Mutating a nanobody against ribosomal protein bL28

The target was large ribosomal subunit protein bL28 from Maricaulis maris.

Target sequence: MARRCELTGTGVLTGNNVSHAQNKSRRRFLPNLCDVTLASEKLGRGFKLRVAAKALRSVDHVGGLDVYLLKARDEKLSDKALKIKRDLKKAMAA

Starting nanobody, numbered sequentially along the chain: EVQLLESGGGEVQPGGSLRLSCAASGFTFSDSGMSWYRQAPGKQREWVSVISSRGGTAYAESVKGRFTISRDNAKNTLYLQMSSLRAEDTAVYYCAKLKYQFAVSNPEYWGQGTLVTVKP

Predicted complex (target, then binder):
Amino acid sequence: MARRCELTGTGVLTGNNVSHAQNKSRRRFLPNLCDVTLASEKLGRGFKLRVAAKALRSVDHVGGLDVYLLKARDEKLSDKALKIKRDLKKAMAA
Amino acid sequence: EVQLLESGGGEVQPGGSLRLSCAASGFTFSDSGMSWYRQAPGKQREWVSVISSRGGTAYAESVKGRFTISRDNAKNTLYLQMSSLRAEDTAVYYCAKLKYQFAVSNPEYWGQGTLVTVKP
Repeated sequence: MARRCELTGTGVLTGNNVSHAQNKSRRRFLPNLCDVTLASEKLGRGFKLRVAAKALRSVDHVGGLDVYLLKARDEKLSDKALKIKRDLKKAMAA
Repeated sequence: EVQLLESGGGEVQPGGSLRLSCAASGFTFSDSGMSWYRQAPGKQREWVSVISSRGGTAYAESVKGRFTISRDNAKNTLYLQMSSLRAEDTAVYYCAKLKYQFAVSNPEYWGQGTLVTVKP
């Protein structure tokens, strides 16, 4: 199963090919991933996402999924989050 | 102790309107996201609407345009204005306090529910 935050794309790399590959250390545990449905005010629906607890707290702090996605830099977002962000921007331009 | 007490349910004809209320106590209402859910006989509880502490709202597709969620922070009360009611809206409606704004899958606390019956 994918072990990645569906907002940030950050996850535990399984195996020995992490970015600190020179150390070749084995990953022990997944980050705290939460299965949540986050509602989008602008898109008017919920999104079922597996997110790191840190990312979920960040979403909560800024006031919701829409605000979070609009503030985040595209390179800091997972592919799934980028898709939602693009849809959000289209809805705002209409 | 967190308490959520729903009221305003009842019997209504198709096309009619009802306003549900949820009196909240035991927490800082103005800082909390709040949500409505419903459970029809023989079905799973489903999310209906959410309102954030800042007043942002979202709705399930089945109720969009017909239901309006609102809050009165001075009265610690959450509302659901339901209009254009249909037989499929018959359910027990639940008020809930969210742990995280707009995170509607796992409410922190639930009310006891109020029954809405739309008579054909």

All structures and binding outcomes here were computed, and none was measured.

The first variant combined G56→K in the binder's CDR2 loop with Y100→W in CDR3. G56 had grazed target E41, while Y100 had rested against target L56 and D60. The prediction suggested poorer binding, so the starting design remained the running best. W100 also reached target R57, but K56 stayed at the fringe of E41 despite their opposite charges. These contacts did not explain the loss.

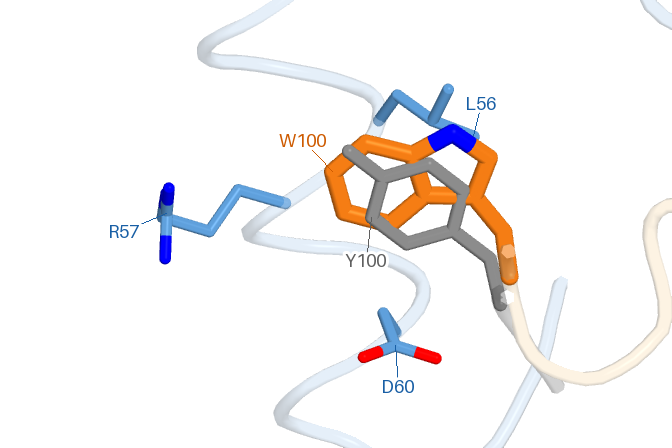
Y100→W beside target L56, R57 and D60, with the old side chain gray, the new one orange and target residues blue. These views use one predicted model apiece and draw its polar contacts as dashes; the description keeps to bonds found in a majority of the models.

Next came T57→I in CDR2, where the threonine had only brushed target E41. This variant was expected to bind about as well as the running best, and was set aside. Isoleucine was equally peripheral, probably explaining the tie, although binder K64 lost its hydrogen bond to the backbone of target G44.

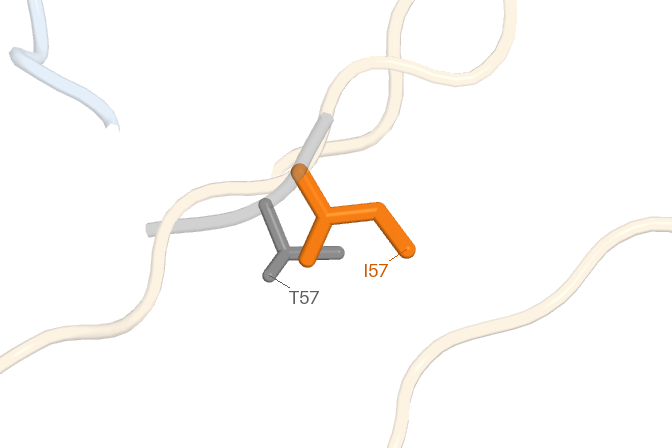
T57→I, with no target residue near enough to draw.

G56→N was then paired with Q101→R in CDR3. G56 had lain at the edge of target E41, and the backbone of Q101 had hydrogen-bonded to target D60. Against the running best, the pair lost on predicted binding. N56 formed a hydrogen bond to E41, but R101 merely skimmed target G63, and binder F102, V104 and S105 lost their bonds to the backbone of target A39 and T37. The new contacts apparently could not compensate for a dislodged CDR3.

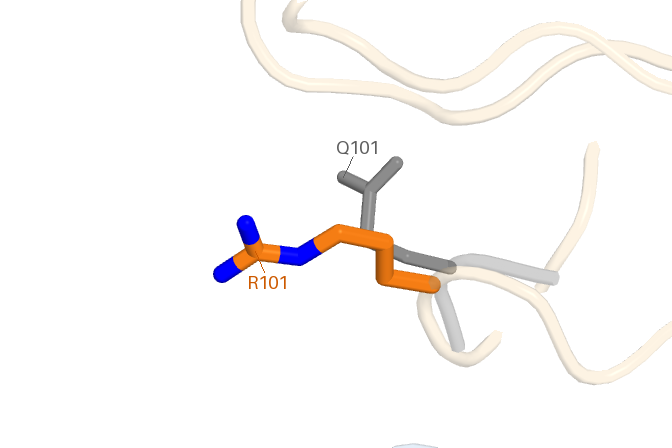
Q101→R, with the old binder overlaid on the new pose and no target residue near enough to draw.

A103→L and V104→I enlarged neighboring CDR3 side chains. A103 had scarcely reached target T37 and L38, while V104 had lain against T37, sharing a backbone hydrogen bond. With both in place, the binder was predicted to bind far better, and became the running best. L103 packed against target V36 and L38. I104 kept the bond and added target A39, which binder W47 no longer contacted. Greater hydrophobic coverage of this target strand probably helped, though neither mutation could be credited alone.

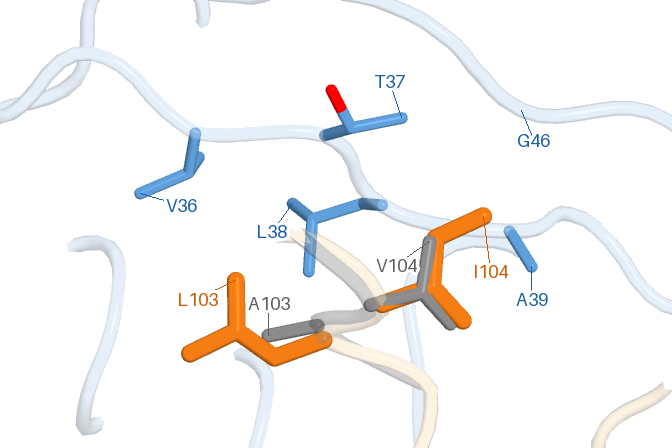
A103→L and V104→I with target V36, T37, L38, A39 and G46.

F102→A removed a CDR3 ring from a residue that had contacted target A39 and E41 and bonded backbone to backbone with A39. The variant outperformed the running best in the prediction and was carried forward. The backbone of A102 now bonded to target D60. Binder L103 left target V36 and L38, while I104 gave up its T37 bond and settled against target L38, V59 and D60. Binder Y100 gained target R57, and framework W47 gained target T37 and G46. The small residue seemingly let the loop slide along the strand into a better seat against the target helix.

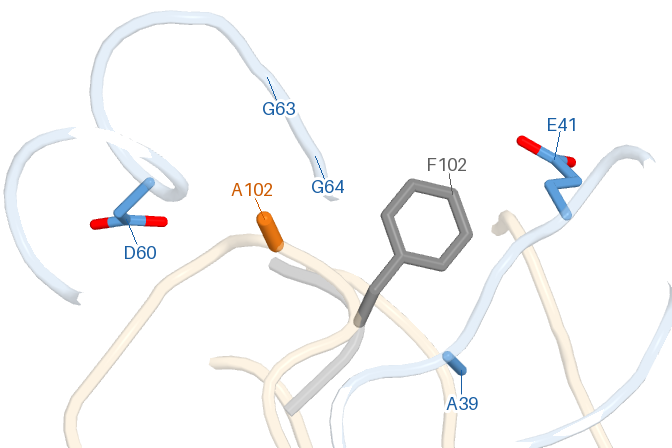
F102→A with target A39, E41, D60, G63 and G64.

P107→A changed a CDR3 residue with no persistent target contact. The modelled result was a looser partner, and the proline was kept. Alanine made no lasting contact either, so the interface offered no explanation. Proline restricts backbone motion and may have helped hold the loop's shape.

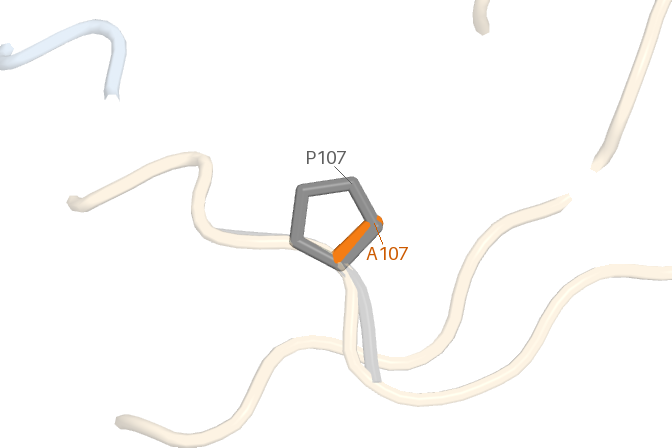
P107→A, with no target residue within drawing range.

K99→Q and N106→I came together in CDR3, where K99 had lacked a stable target contact and N106 had leaned on target V36. Modelling suggested far poorer binding than for the running best. Q99 remained unengaged and I106 still met V36, but binder S105 lost its packing against target T37. Either mutation might have disturbed the loop, and this variant could not separate them.

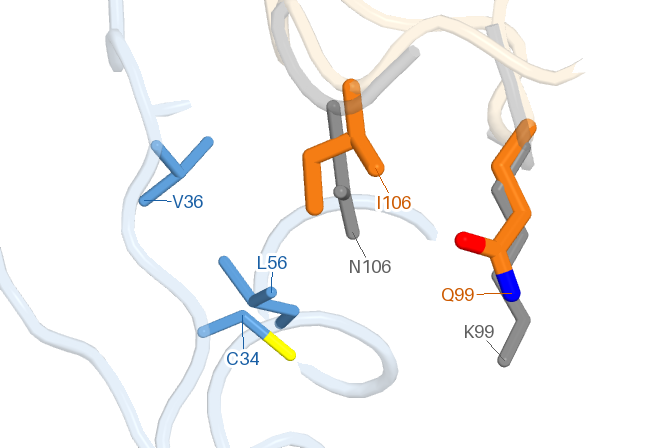
K99→Q and N106→I with target C34, V36 and L56.

The next variant carried A102→Y and I104→P. The A102 backbone had bonded to target D60, and I104 had nestled against target L38, V59 and D60. The target was expected to be bound far worse than by the running best. No reliable binding arrangement emerged, leaving no new contacts to interpret. Proline lacks isoleucine's reach and tyrosine needs more room than alanine, so either could have spoiled the fit.

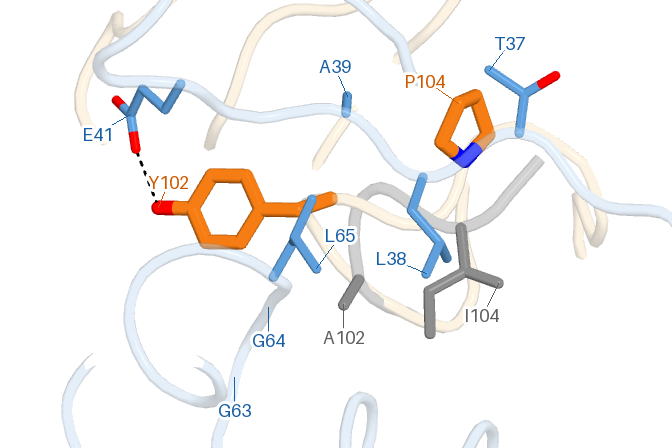
A102→Y and I104→P with target residues including T37, L38, A39 and E41.

A102→Y was also tried with I104→A, again replacing the residues that had bonded to target D60 and covered target L38, V59 and D60. Against the running best, this pair lost heavily on predicted binding. Y102 retained the backbone bond and lay against target D60 and G63, whereas A104 only grazed target T37 and L38. Lost hydrophobic packing at binder position 104 was a plausible cause, although tyrosine may have contributed.

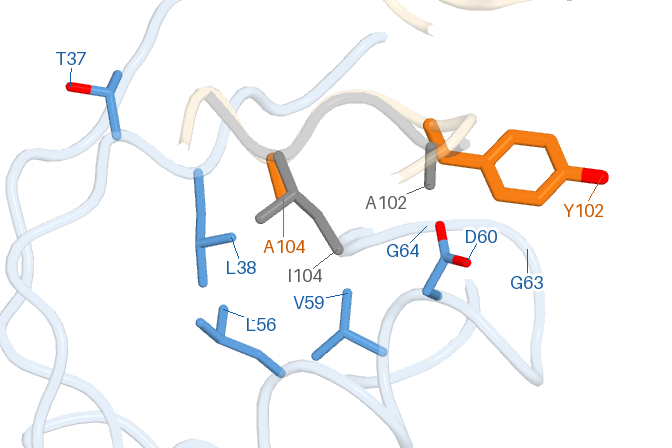
A102→Y and I104→A with target residues including L38, V59, D60 and G63.

Y59→T in CDR2 accompanied I104→F. Binder Y59 had lightly touched target G44, R45 and G46, while I104 had occupied the patch at target L38, V59 and D60. With these mutations, predicted binding was far worse, and the binder could not be placed with confidence. A rigid phenyl ring may have been too bulky for the patch, but its effect was not isolated.

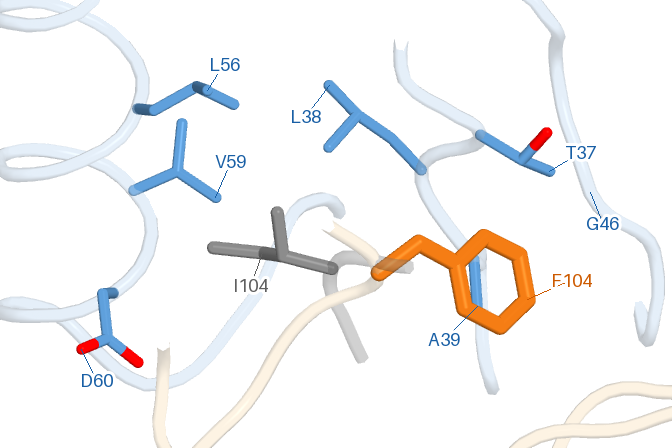
I104→F with target residues including L38, L56, V59 and D60.

A58→E in CDR2 was combined with Y100→A. A58 had made glancing contact with target A39 and R45, and Y100 had spanned target L56, R57 and D60. The variant greatly underperformed the running best in the prediction and gave no dependable pose. Removing the ring from the target helix could have been costly, as could introducing a charge at the interface's edge.

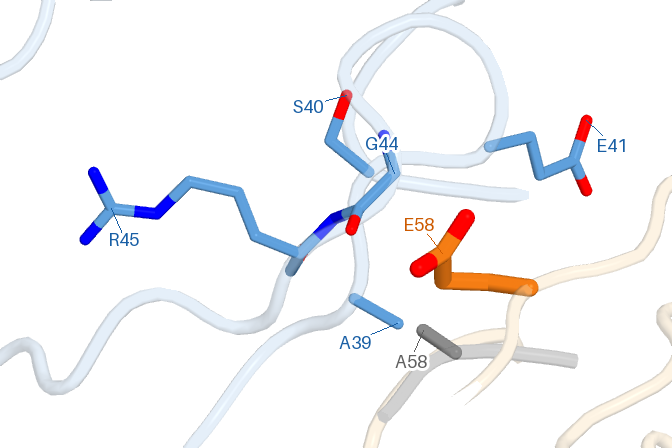
A58→E with target A39, S40, E41, G44 and R45.

L98→N and N106→I were then made in CDR3. L98 had held no steady contact with the target, and N106 had rested on target V36. The resulting binder was predicted to be a tighter partner and became the running best. I106 covered target C34 as well as V36, and binder A58 gained packing against target R45. Isoleucine suits the nonpolar C34 and V36, yet the same mutation had fared badly alongside K99→Q. The accompanying changes therefore seemed to matter, perhaps through loop shape.

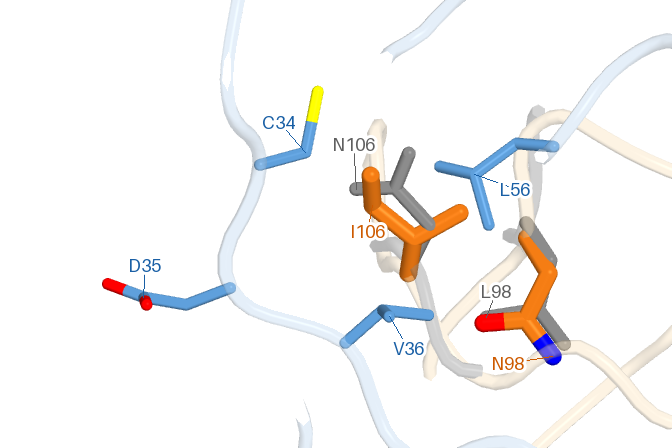
L98→N and N106→I with target C34, D35, V36 and L56.

I104→V, made alone, trimmed one carbon from the side chain touching target L38, V59 and D60. The calculation suggested far poorer binding than for the new running best. Valine retained L38 but no longer packed against V59 or D60. Both amino acids are branched and hydrophobic, so the likely difference was reach: in this loop arrangement, isoleucine bridged the target's strand and helix.

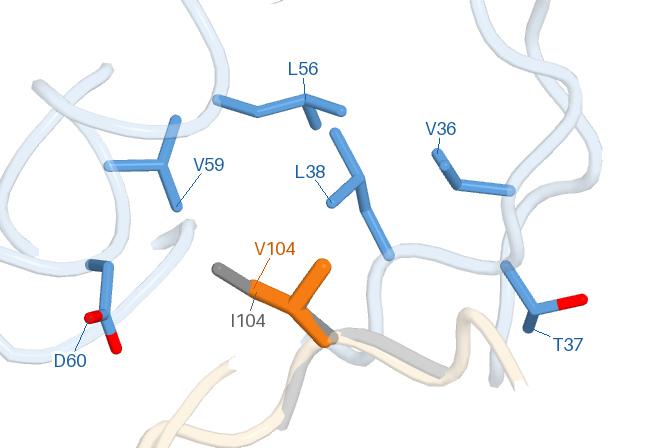
I104→V with target V36, T37, L38, L56, V59 and D60.

I104→V was next joined by S105→D. Beside the isoleucine's contacts with target L38, V59 and D60, S105 had sat against target T37 and shared a backbone hydrogen bond with it. Binding was expected to be far worse than for the running best, and no trustworthy pose was found. Valine alone could have accounted for this, leaving the aspartate's effect unknown.

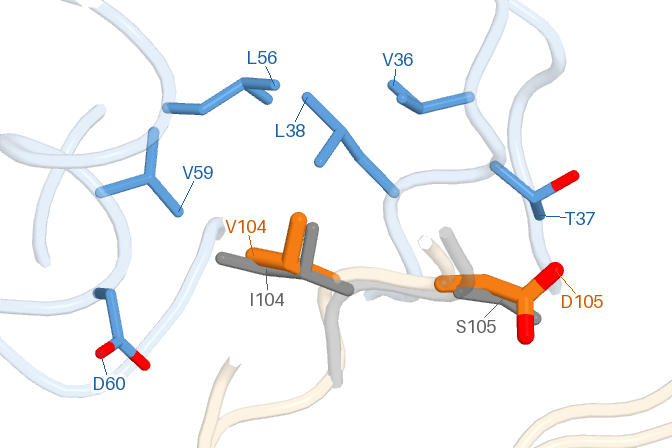
I104→V and S105→D with target residues including T37, L38, V59 and D60.

Another variant paired Q101→S with I104→V. Q101 had bonded through its backbone to target D60, which I104 had touched along with target L38 and V59. This pair lost to the running best by a wide margin in predicted binding. S101 kept the backbone bond and added a side-chain bond to D60, and binder A58 gained target A39, but V104 packed only against L38. The additions apparently could not replace the isoleucine's bridge.

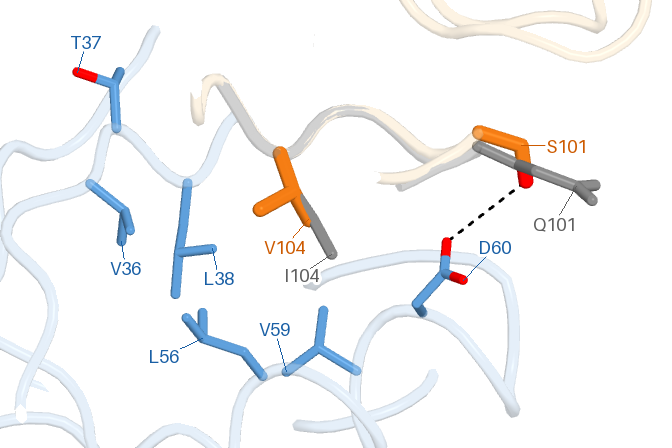
Q101→S and I104→V with target residues including L38, L56, V59 and D60.

S105→T added a methyl group to the CDR3 residue paired with target T37. With threonine in place, the binder was predicted to bind far worse. T105 preserved the packing and backbone pairing and even added a hydrogen bond to the T37 backbone, so the contacts did not explain the drop. Branching close to the backbone may have strained the loop.

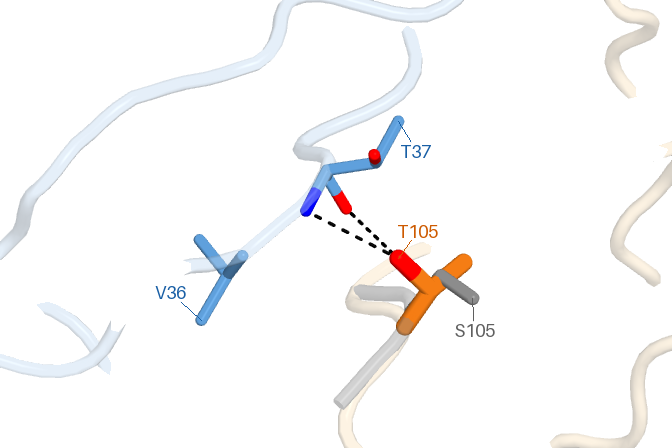
S105→T beside target V36 and T37.

Y100→I and I104→V altered residues facing the target helix: Y100 had covered target L56, R57 and D60, and I104 target L38, V59 and D60. The variant fell far below the running best in the prediction, with no convincing placement on the target. Both smaller side chains may have fallen short of the helix, but valine's own large effect obscured the contribution of Y100→I.

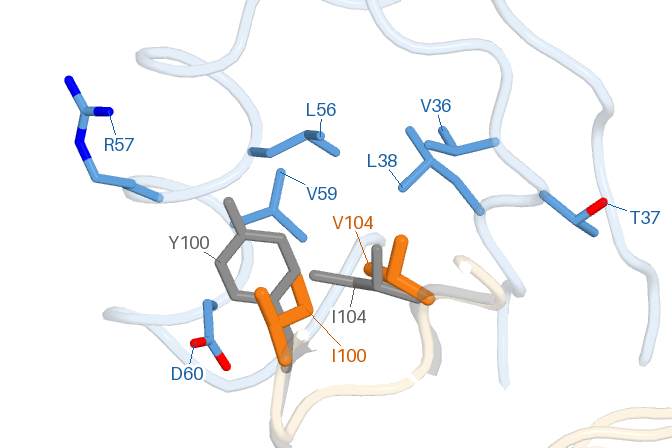
Y100→I and I104→V with target residues including L38, L56, R57, V59 and D60.

In CDR2, V50→I and R54→F replaced residues that had just brushed target A39 and G63, respectively. The modelled binder was an essentially unchanged partner, and the running best stood. I50 still only grazed A39, F54 made no lasting contact, and binder A58 lost its packing against target R45. These positions were probably too peripheral to matter much.

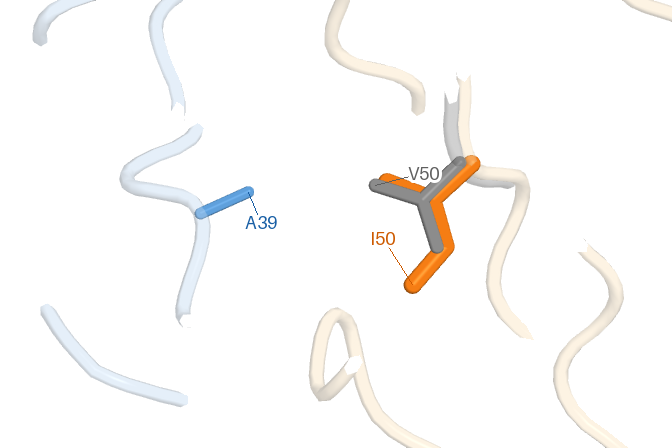
V50→I beside target A39.

I104→P was tested by itself, replacing the side chain seated on target L38, V59 and D60. The prediction pointed to far poorer binding and yielded no reliable pose. Proline probably removed the bridging contact, and its ring may also have distorted the backbone.

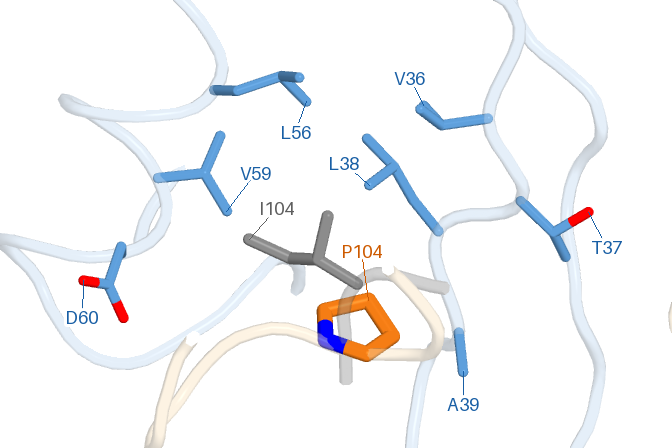
I104→P with target residues including T37, L38, A39, V59 and D60.

The best design overall carried L98→N, F102→A, A103→L, V104→I and N106→I. It was predicted to bind far better than the start, with a confidently modelled interface.

Final sequence: EVQLLESGGGEVQPGGSLRLSCAASGFTFSDSGMSWYRQAPGKQREWVSVISSRGGTAYAESVKGRFTISRDNAKNTLYLQMSSLRAEDTAVYYCAKNKYQALISIPEYWGQGTLVTVKP

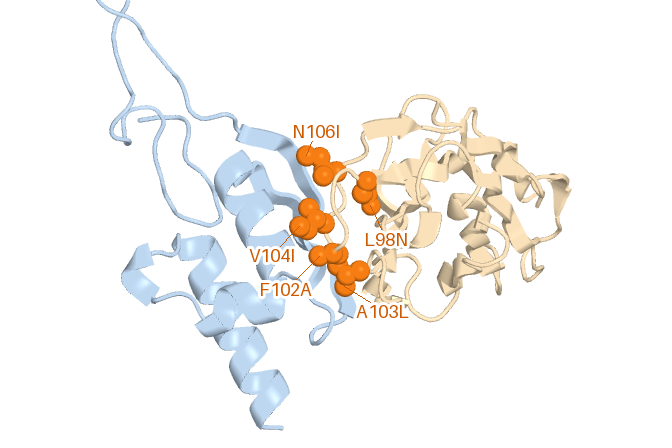
The final complex, with the target pale blue, the binder pale orange and side chains differing from the start as orange spheres.

The predictions favored a CDR3 that followed the target strand while also holding the neighboring helix. On the strand side, binder L103 and S105 paired with the backbones of target A39 and T37, and hydrophobic I106, adopted together with N98, covered target C34 and V36. On the helix side, the binder's aromatic Y100 lay across target L56, R57 and D60, while the backbones of Q101 and a small A102 bonded to D60. Binder W47, A58 and K64 added support around target T37 and G44 to G46.

The clearest preference was for isoleucine at binder position 104, long enough to join target L38 to V59 and D60. The predictions also favored keeping serine at 105 and proline at 107. They argued against phenylalanine at 102, valine or proline at 104, threonine at 105, and accepting an extra hydrogen bond at the expense of the loop's fit.